Scientist: The target is a cold-shock DNA-binding domain protein from Gammaproteobacteria: MHHGSVKWFNNAKGYGFIVSEDFNEDLFIHYSAINVEGYKTLKAGQAVTFDVEPGERGLHAIEINPISTEVNNKPPANENLLKEEPKKETQPA

The starting minibinder is: SMAIERMLKRLFREFGASERLQRYVYQYADHAEAELRAKGYSPREVLRRLRQLVREFIEPYLAENQ

This is the structural model for those sequences.
Amino acid sequence: MHHGSVKWFNNAKGYGFIVSEDFNEDLFIHYSAINVEGYKTLKAGQAVTFDVEPGERGLHAIEINPISTEVNNKPPANENLLKEEPKKETQPA
Amino acid sequence: SMAIERMLKRLFREFGASERLQRYVYQYADHAEAELRAKGYSPREVLRRLRQLVREFIEPYLAENQ
């Protein structure tokens, strides 16, 4: 079992990379290896635990578990959508 | 398959992919191919879609590894 953090994860395509001090290269992850219920998403900086599975193509990160945080699963009730949405727009040209 | 591997090798030349990146791409392609097949795409559609998906894997990887 290893500890690391998500370097980046593309939620639309279901893959990304983990960085860990235990390894000298990034570790590829696929959403199917994420041990969470429901939609399997991760965000950059998310702390995780994981195992590695050796293979002819290098190490596979498997059994990926977010470490005791659910910031990406926050219910909208906590962040009512009319409060913090001073984000600009989606209609810029 | 041989068609997929030939396509991947052409992409590796196009991007100058390192051996490490090539290993990541093979890992990704295995998963992506399996998902495309599970959706019922024909072999030709699998190849076409996989090529685009792999390009979209490589380009951000190279940009973010700066």

Where do they meet?

Colleague: The binder's second and third helices cover the target's aromatic strand residues Tyr15, Phe17 and Phe28, bordered by charged loop residues Lys13, Glu25 and Arg57. These structures and all binding effects are computed, plausible estimates rather than measurements.

Scientist: The first round makes the binder replacements p.Tyr26Phe and p.Phe57Trp. Tyr26 lies against target Arg57, and Phe57 against target Tyr15 and Phe28. What happens?

Colleague: Predicted affinity falls sharply, and no reliable binding arrangement emerges. Tryptophan may crowd the aromatic patch, though neither replacement is tested alone.

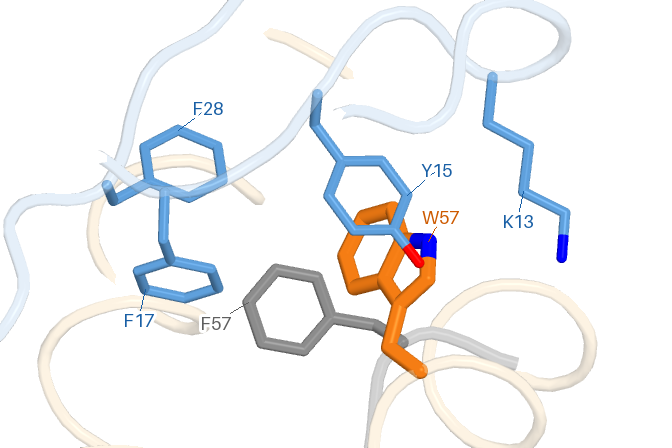
Binder p.Phe57Trp is overlaid on the earlier pose, old side chain gray and new orange, with target Tyr15, Phe17 and Phe28 blue. Dashes in these pictures mark polar contacts in a single prediction; the text goes by what most predictions agree on, which may be fewer bonds.

Scientist: What about p.Arg23Asp, p.Tyr26Asp and p.Gln27Leu? All three original residues touch target Arg57; Arg23 also pairs with target Glu25, and Gln27 meets target Phe28 and His60.

Colleague: A large predicted loss, leaving the binder's placement uncertain. Asp23 might repel target Glu25.

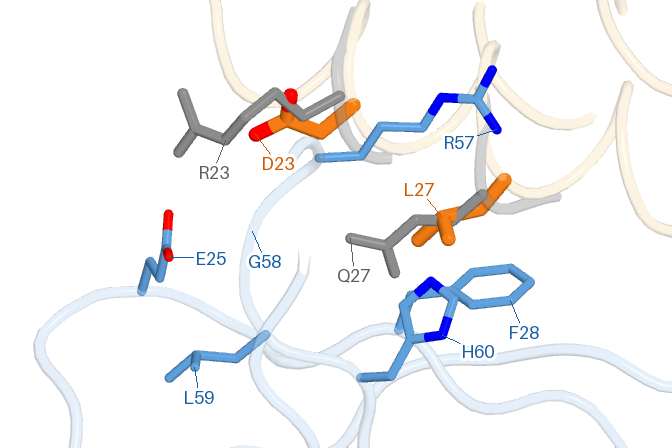
Overlaid on the earlier pose, p.Gln27Leu and p.Arg23Asp appear with target Glu25, Phe28 and Arg57.

Scientist: And p.Phe57Tyr, p.Tyr61Trp and p.Glu64Met? Phe57 and Tyr61 cover the aromatic patch, while Glu64 grazes target Trp8.

Colleague: Computed binding goes far down, without a dependable complex. Perhaps the larger aromatics fit poorly.

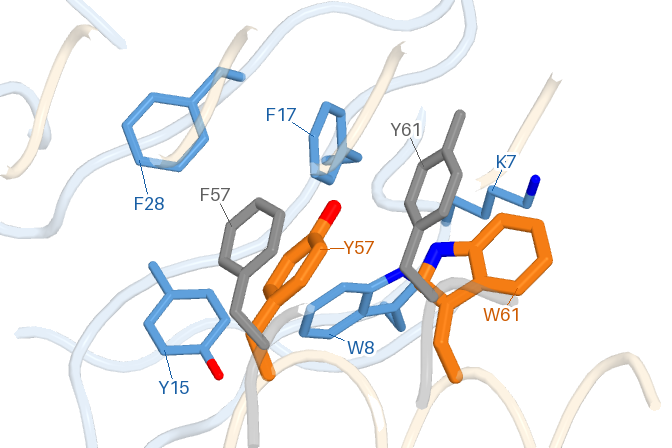
Replacements p.Phe57Tyr and p.Tyr61Trp appear with target Trp8, Tyr15 and Phe17.

Scientist: Next come p.Lys9Arg, p.Glu19Pro and p.Glu64His. Lys9 and Glu19 lack steady target contacts, and Glu64 only brushes target Trp8.

Colleague: Predicted affinity rises, making this the current lead. His64 still only brushes Trp8 and the others remain without steady partners, so contacts don't explain the gain.

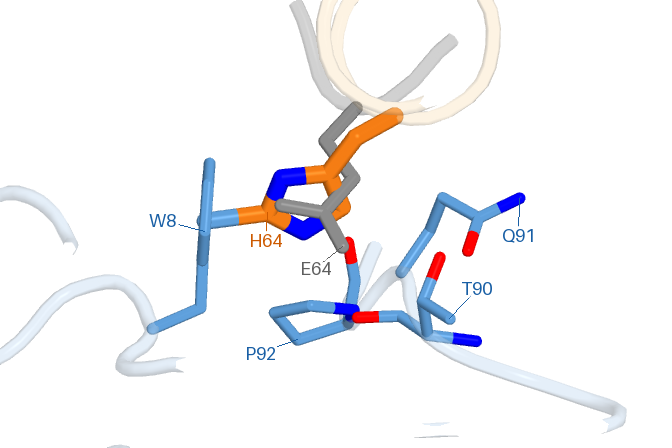
Replacement p.Glu64His appears with target Trp8.

Scientist: Building on that, what of p.Tyr28Val and p.His64Ile? Tyr28 rests against target Tyr15 and Phe28, with His64 near target Trp8.

Colleague: That is a much poorer predicted binder, with no convincing placement. Valine is probably too small to replace the ring.

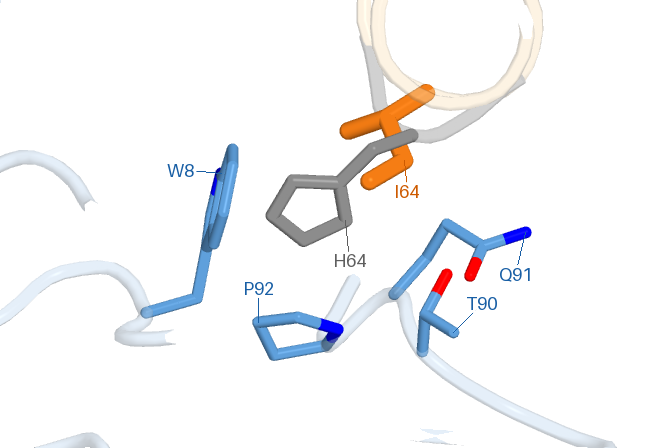
Overlaid on the earlier pose, p.His64Ile appears with target Trp8.

Scientist: How about p.Arg9Lys in the first helix and p.Ala17Val in a loop? Neither position steadily touches the target.

Colleague: The pair is computed to be strongly unfavorable, and the pose becomes uncertain. Contacts offer no explanation.

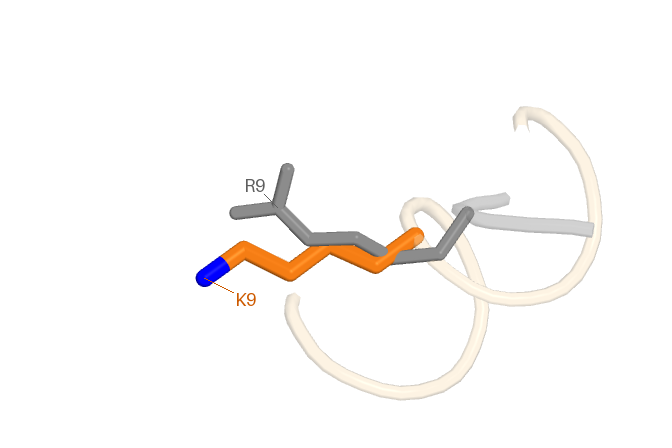
Replacement p.Arg9Lys has no target residue close enough to draw.

Scientist: Then p.Asp30Glu and p.His64Val? Asp30 forms a salt bridge with target Arg57, and His64 skims target Trp8.

Colleague: Predicted affinity falls steeply. Glu30 merely grazes target His60, Val64 has no steady partner, and binder Tyr61 leaves target Phe17. Binder Glu5 now pairs with Arg57, suggesting an unhelpful shift of the interface.

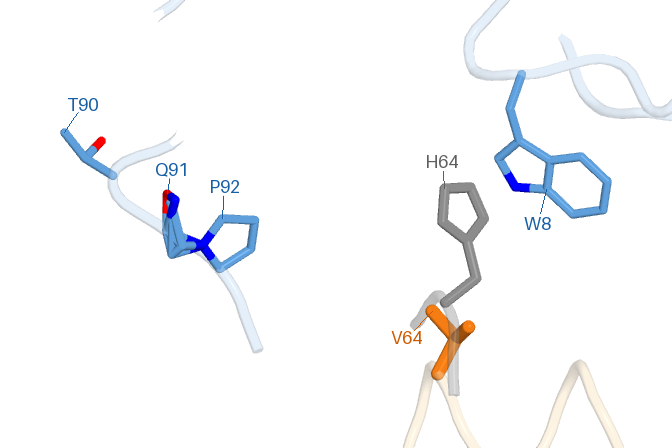
Replacement p.His64Val appears with target Trp8.

Scientist: Consider p.Arg23Tyr, p.Glu56Asp and p.Tyr61Arg. Arg23 and Glu56 pair with target Glu25 and Lys13 respectively, and Tyr61 covers target Phe17.

Colleague: The predicted loss is large, with no trustworthy pose. Disrupted salt bridges and lost aromatic packing could both contribute.

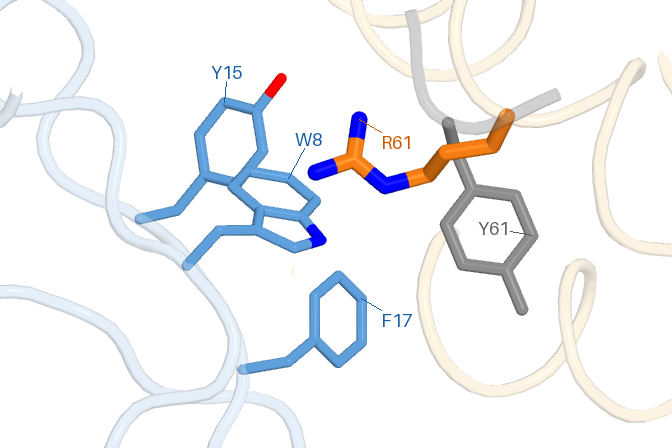
Overlaid on the earlier pose, p.Tyr61Arg appears with target Trp8, Tyr15 and Phe17.

Scientist: What about p.Tyr24Lys, p.His31Val and p.His64Ala? Tyr24 contacts target Phe17, Asp26 and Phe28, His31 hydrogen-bonds to target His30, and His64 brushes target Trp8.

Colleague: Computed binding goes down sharply, and the placement is unresolved. Lysine and valine may substitute poorly for flat rings.

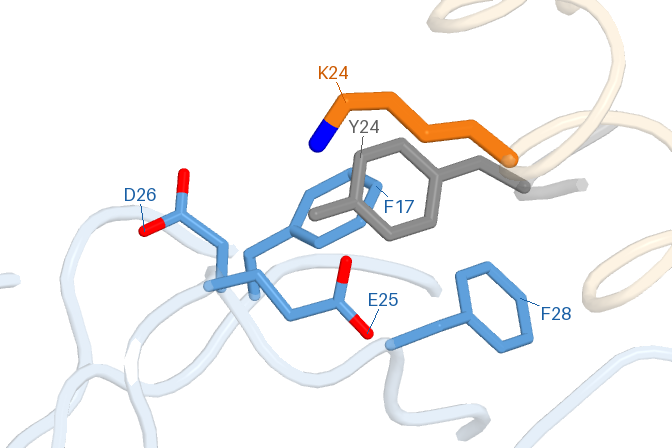
Replacement p.Tyr24Lys appears with target Phe17, Asp26 and Phe28.

Scientist: This round combines p.Arg23Lys, p.Tyr26His and p.Glu35Arg. Arg23 pairs with target Glu25, Tyr26 touches target Arg57, and Glu35 hydrogen-bonds to target His30 and Tyr31.

Colleague: It gives a far poorer predicted binder, lacking a reliable pose. Reversing the charge at 35 may break those hydrogen bonds.

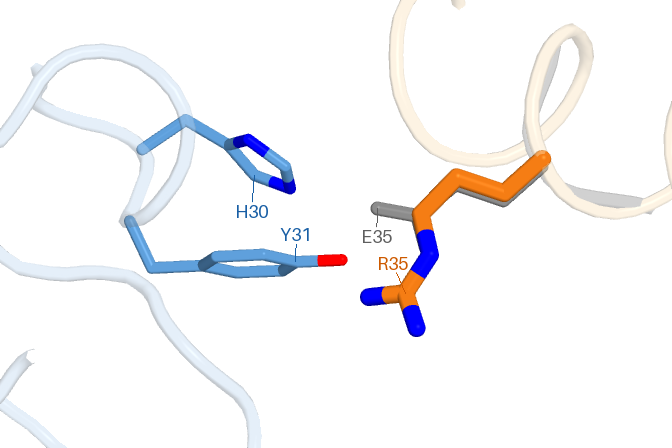
Overlaid on the earlier pose, p.Glu35Arg appears with target His30 and Tyr31.

Scientist: And p.Arg20Glu, p.Tyr24Lys and p.His64Gln? Arg20 pairs with target Glu25, Tyr24 sits on the aromatic patch, and His64 grazes target Trp8.

Colleague: Predicted affinity falls greatly, with no credible complex. Glu20 could repel Glu25, while Lys24 again removes a ring.

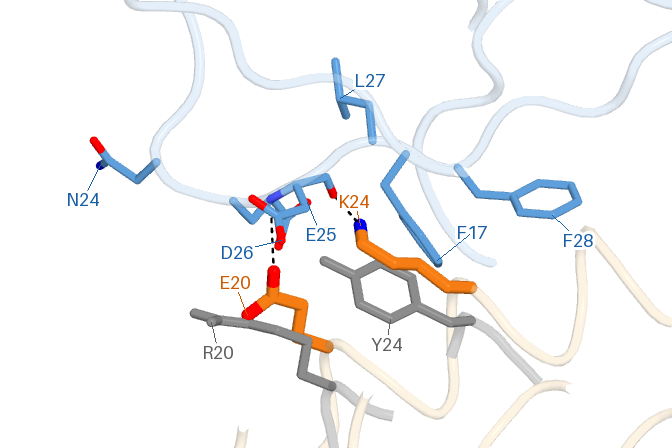
Replacements p.Tyr24Lys and p.Arg20Glu appear with target Phe17, Glu25 and Phe28.

Scientist: What of p.Tyr24Phe and p.His31Trp? Tyr24 hydrogen-bonds to the target's Asp26 backbone, and His31 to its His30.

Colleague: Computed binding goes down. Phe24 keeps the packing but loses the backbone bond. Trp31 reaches target Gly14, His30, Tyr31 and Ser32, while binder Glu35 trades its bonds to His30 and Tyr31 for Ser32. Extra packing apparently cannot repay the disturbed hydrogen bonds.

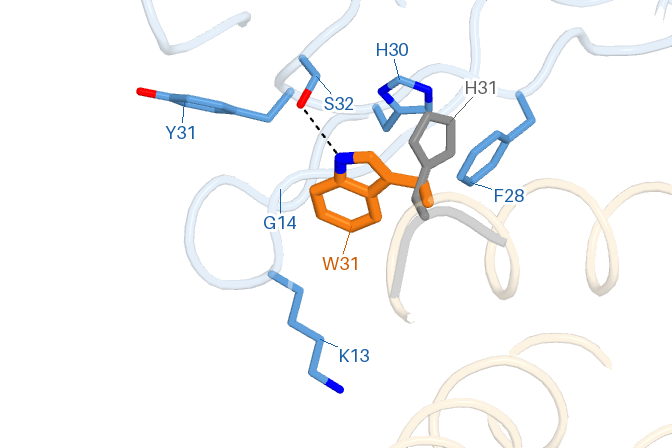
Replacement p.His31Trp appears with target His30, Tyr31 and Ser32.

Scientist: Next are p.Arg23Asp, p.Phe57Thr and p.Asn65Ser. The original residues respectively engage target Glu25, the aromatic patch and target Lys7.

Colleague: A heavy predicted loss, with the binder's position in doubt. Charge repulsion and an underfilled patch are plausible causes.

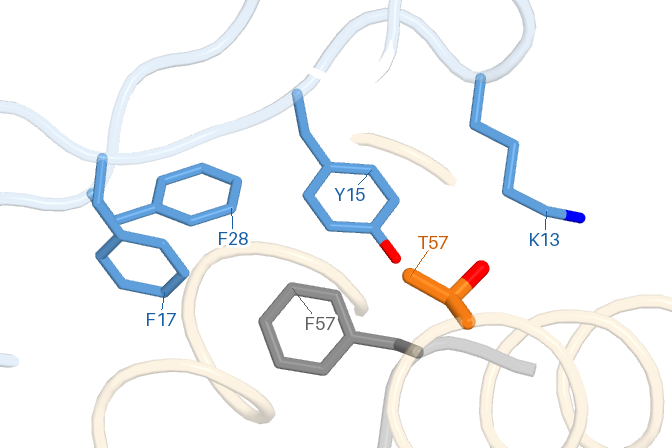
Overlaid on the earlier pose, p.Phe57Thr appears with target Tyr15, Phe17 and Phe28.

Scientist: How do p.Gln27Met and p.Asn65His fare? Gln27 hydrogen-bonds to the target's Arg57 backbone, and Asn65 to its Lys7.

Colleague: They are computed to be very unfavorable, and no clear pose forms. Methionine cannot reproduce glutamine's hydrogen bonding, which may matter.

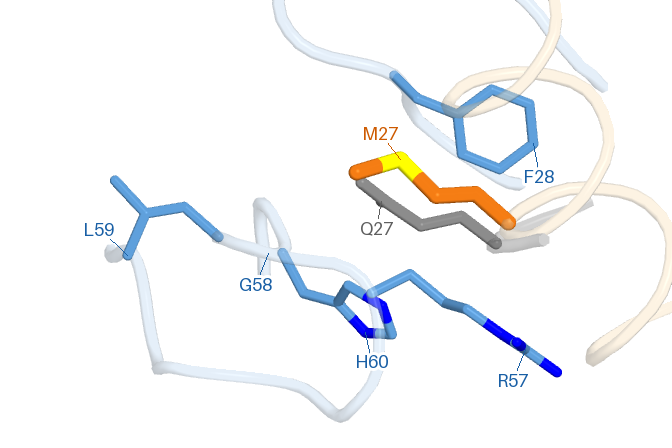
Replacement p.Gln27Met appears with target Phe28, Arg57 and His60.

Scientist: And p.Arg20Ser, p.Tyr26Leu and p.Gln27Leu? Arg20 pairs with target Glu25, while Tyr26 and Gln27 contact target Arg57.

Colleague: Predicted affinity falls. Both leucines preserve packing, but the backbone bond from 27 disappears, Ser20 offers Glu25 only a hydrogen bond, and binder Phe57 loses target Phe17. Packing alone seems insufficient here.

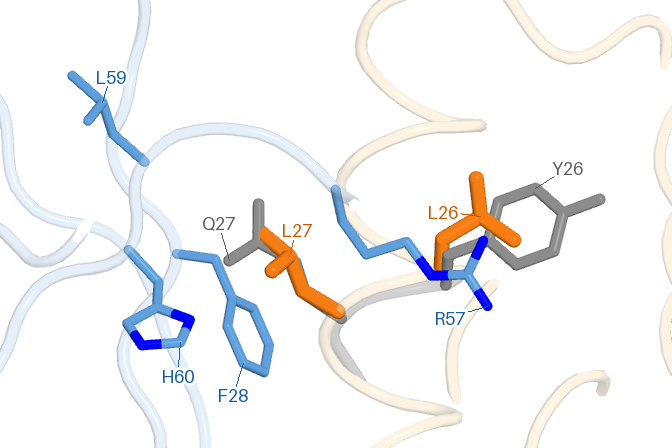
Replacements p.Gln27Leu and p.Tyr26Leu appear with target Phe28, Arg57 and His60.

Scientist: What about p.Leu53Asn and p.Pro60Glu? Both sit in the third helix without steady target contacts.

Colleague: Computed binding goes up greatly, and this becomes the current lead. Glu60 nestles against target Trp8, Asn10 and Tyr15, hydrogen-bonding to Asn10 and Tyr15, and binder Gln27 gains a bond to the target's Leu59 backbone. Asn53 has no steady partner. The new contacts probably help, and removing proline may steady the helix, but neither replacement is isolated.

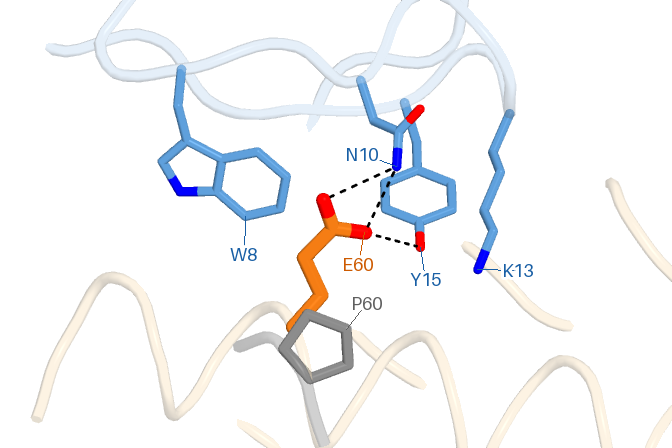
Replacement p.Pro60Glu appears with target Trp8, Asn10 and Tyr15.

Scientist: From there, what of p.Tyr28Phe, p.Glu35Ala and p.Phe57Met? Tyr28 and Phe57 cover the aromatic patch, and Glu35 bonds to target His30 and Tyr31.

Colleague: That is a poorer predicted binder. Positions 28 and 57 keep their partners, but Ala35 makes no steady contact and binder Glu60 stops packing against target Tyr15. Those losses may be responsible.

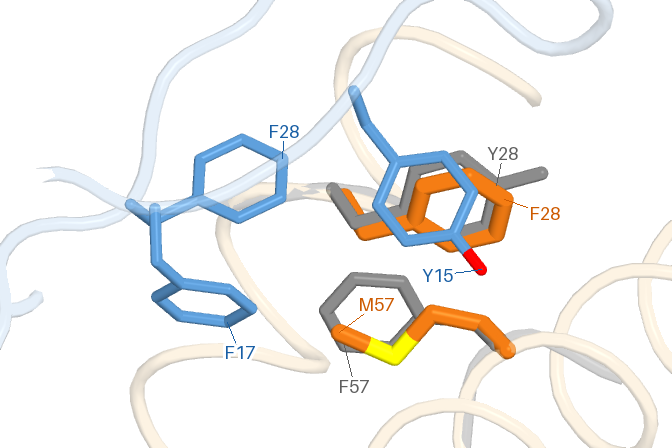
Replacements p.Phe57Met and p.Tyr28Phe appear with target Tyr15, Phe17 and Phe28.

Scientist: Which design is best overall?

Colleague: The one carrying p.Lys9Arg, p.Glu19Pro, p.Leu53Asn, p.Pro60Glu and p.Glu64His, a far better predicted binder than the start, with a confidently modelled interface: SMAIERMLRRLFREFGASPRLQRYVYQYADHAEAELRAKGYSPREVLRRLRQNVREFIEEYLAHNQ

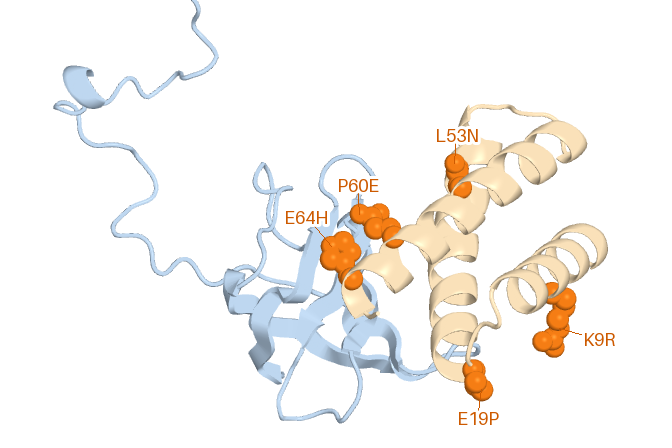
The final complex shows the target pale blue, the binder pale orange and the changed side chains as orange spheres.

Scientist: So what does this target want from a binder?

Colleague: The predictions favor aromatics of the right size, binder Tyr24, Tyr28, Phe57 and Tyr61, over target Tyr15, Phe17 and Phe28. Around them they favor complementary charges: binder Arg20 and Arg23 for target Glu25, Asp30 for target Arg57, and Glu56 for target Lys13.

They also favor hydrogen bonds, from binder Tyr24 and Gln27 to the target backbone, His31 and Glu35 around target His30, and Glu60 to target Asn10 and Tyr15. Because replacements always come in groups, individual preferences remain inferences. Still, the predictions argue against reversing those charges, enlarging or removing the central rings, and trading hydrogen bonds for hydrophobic bulk.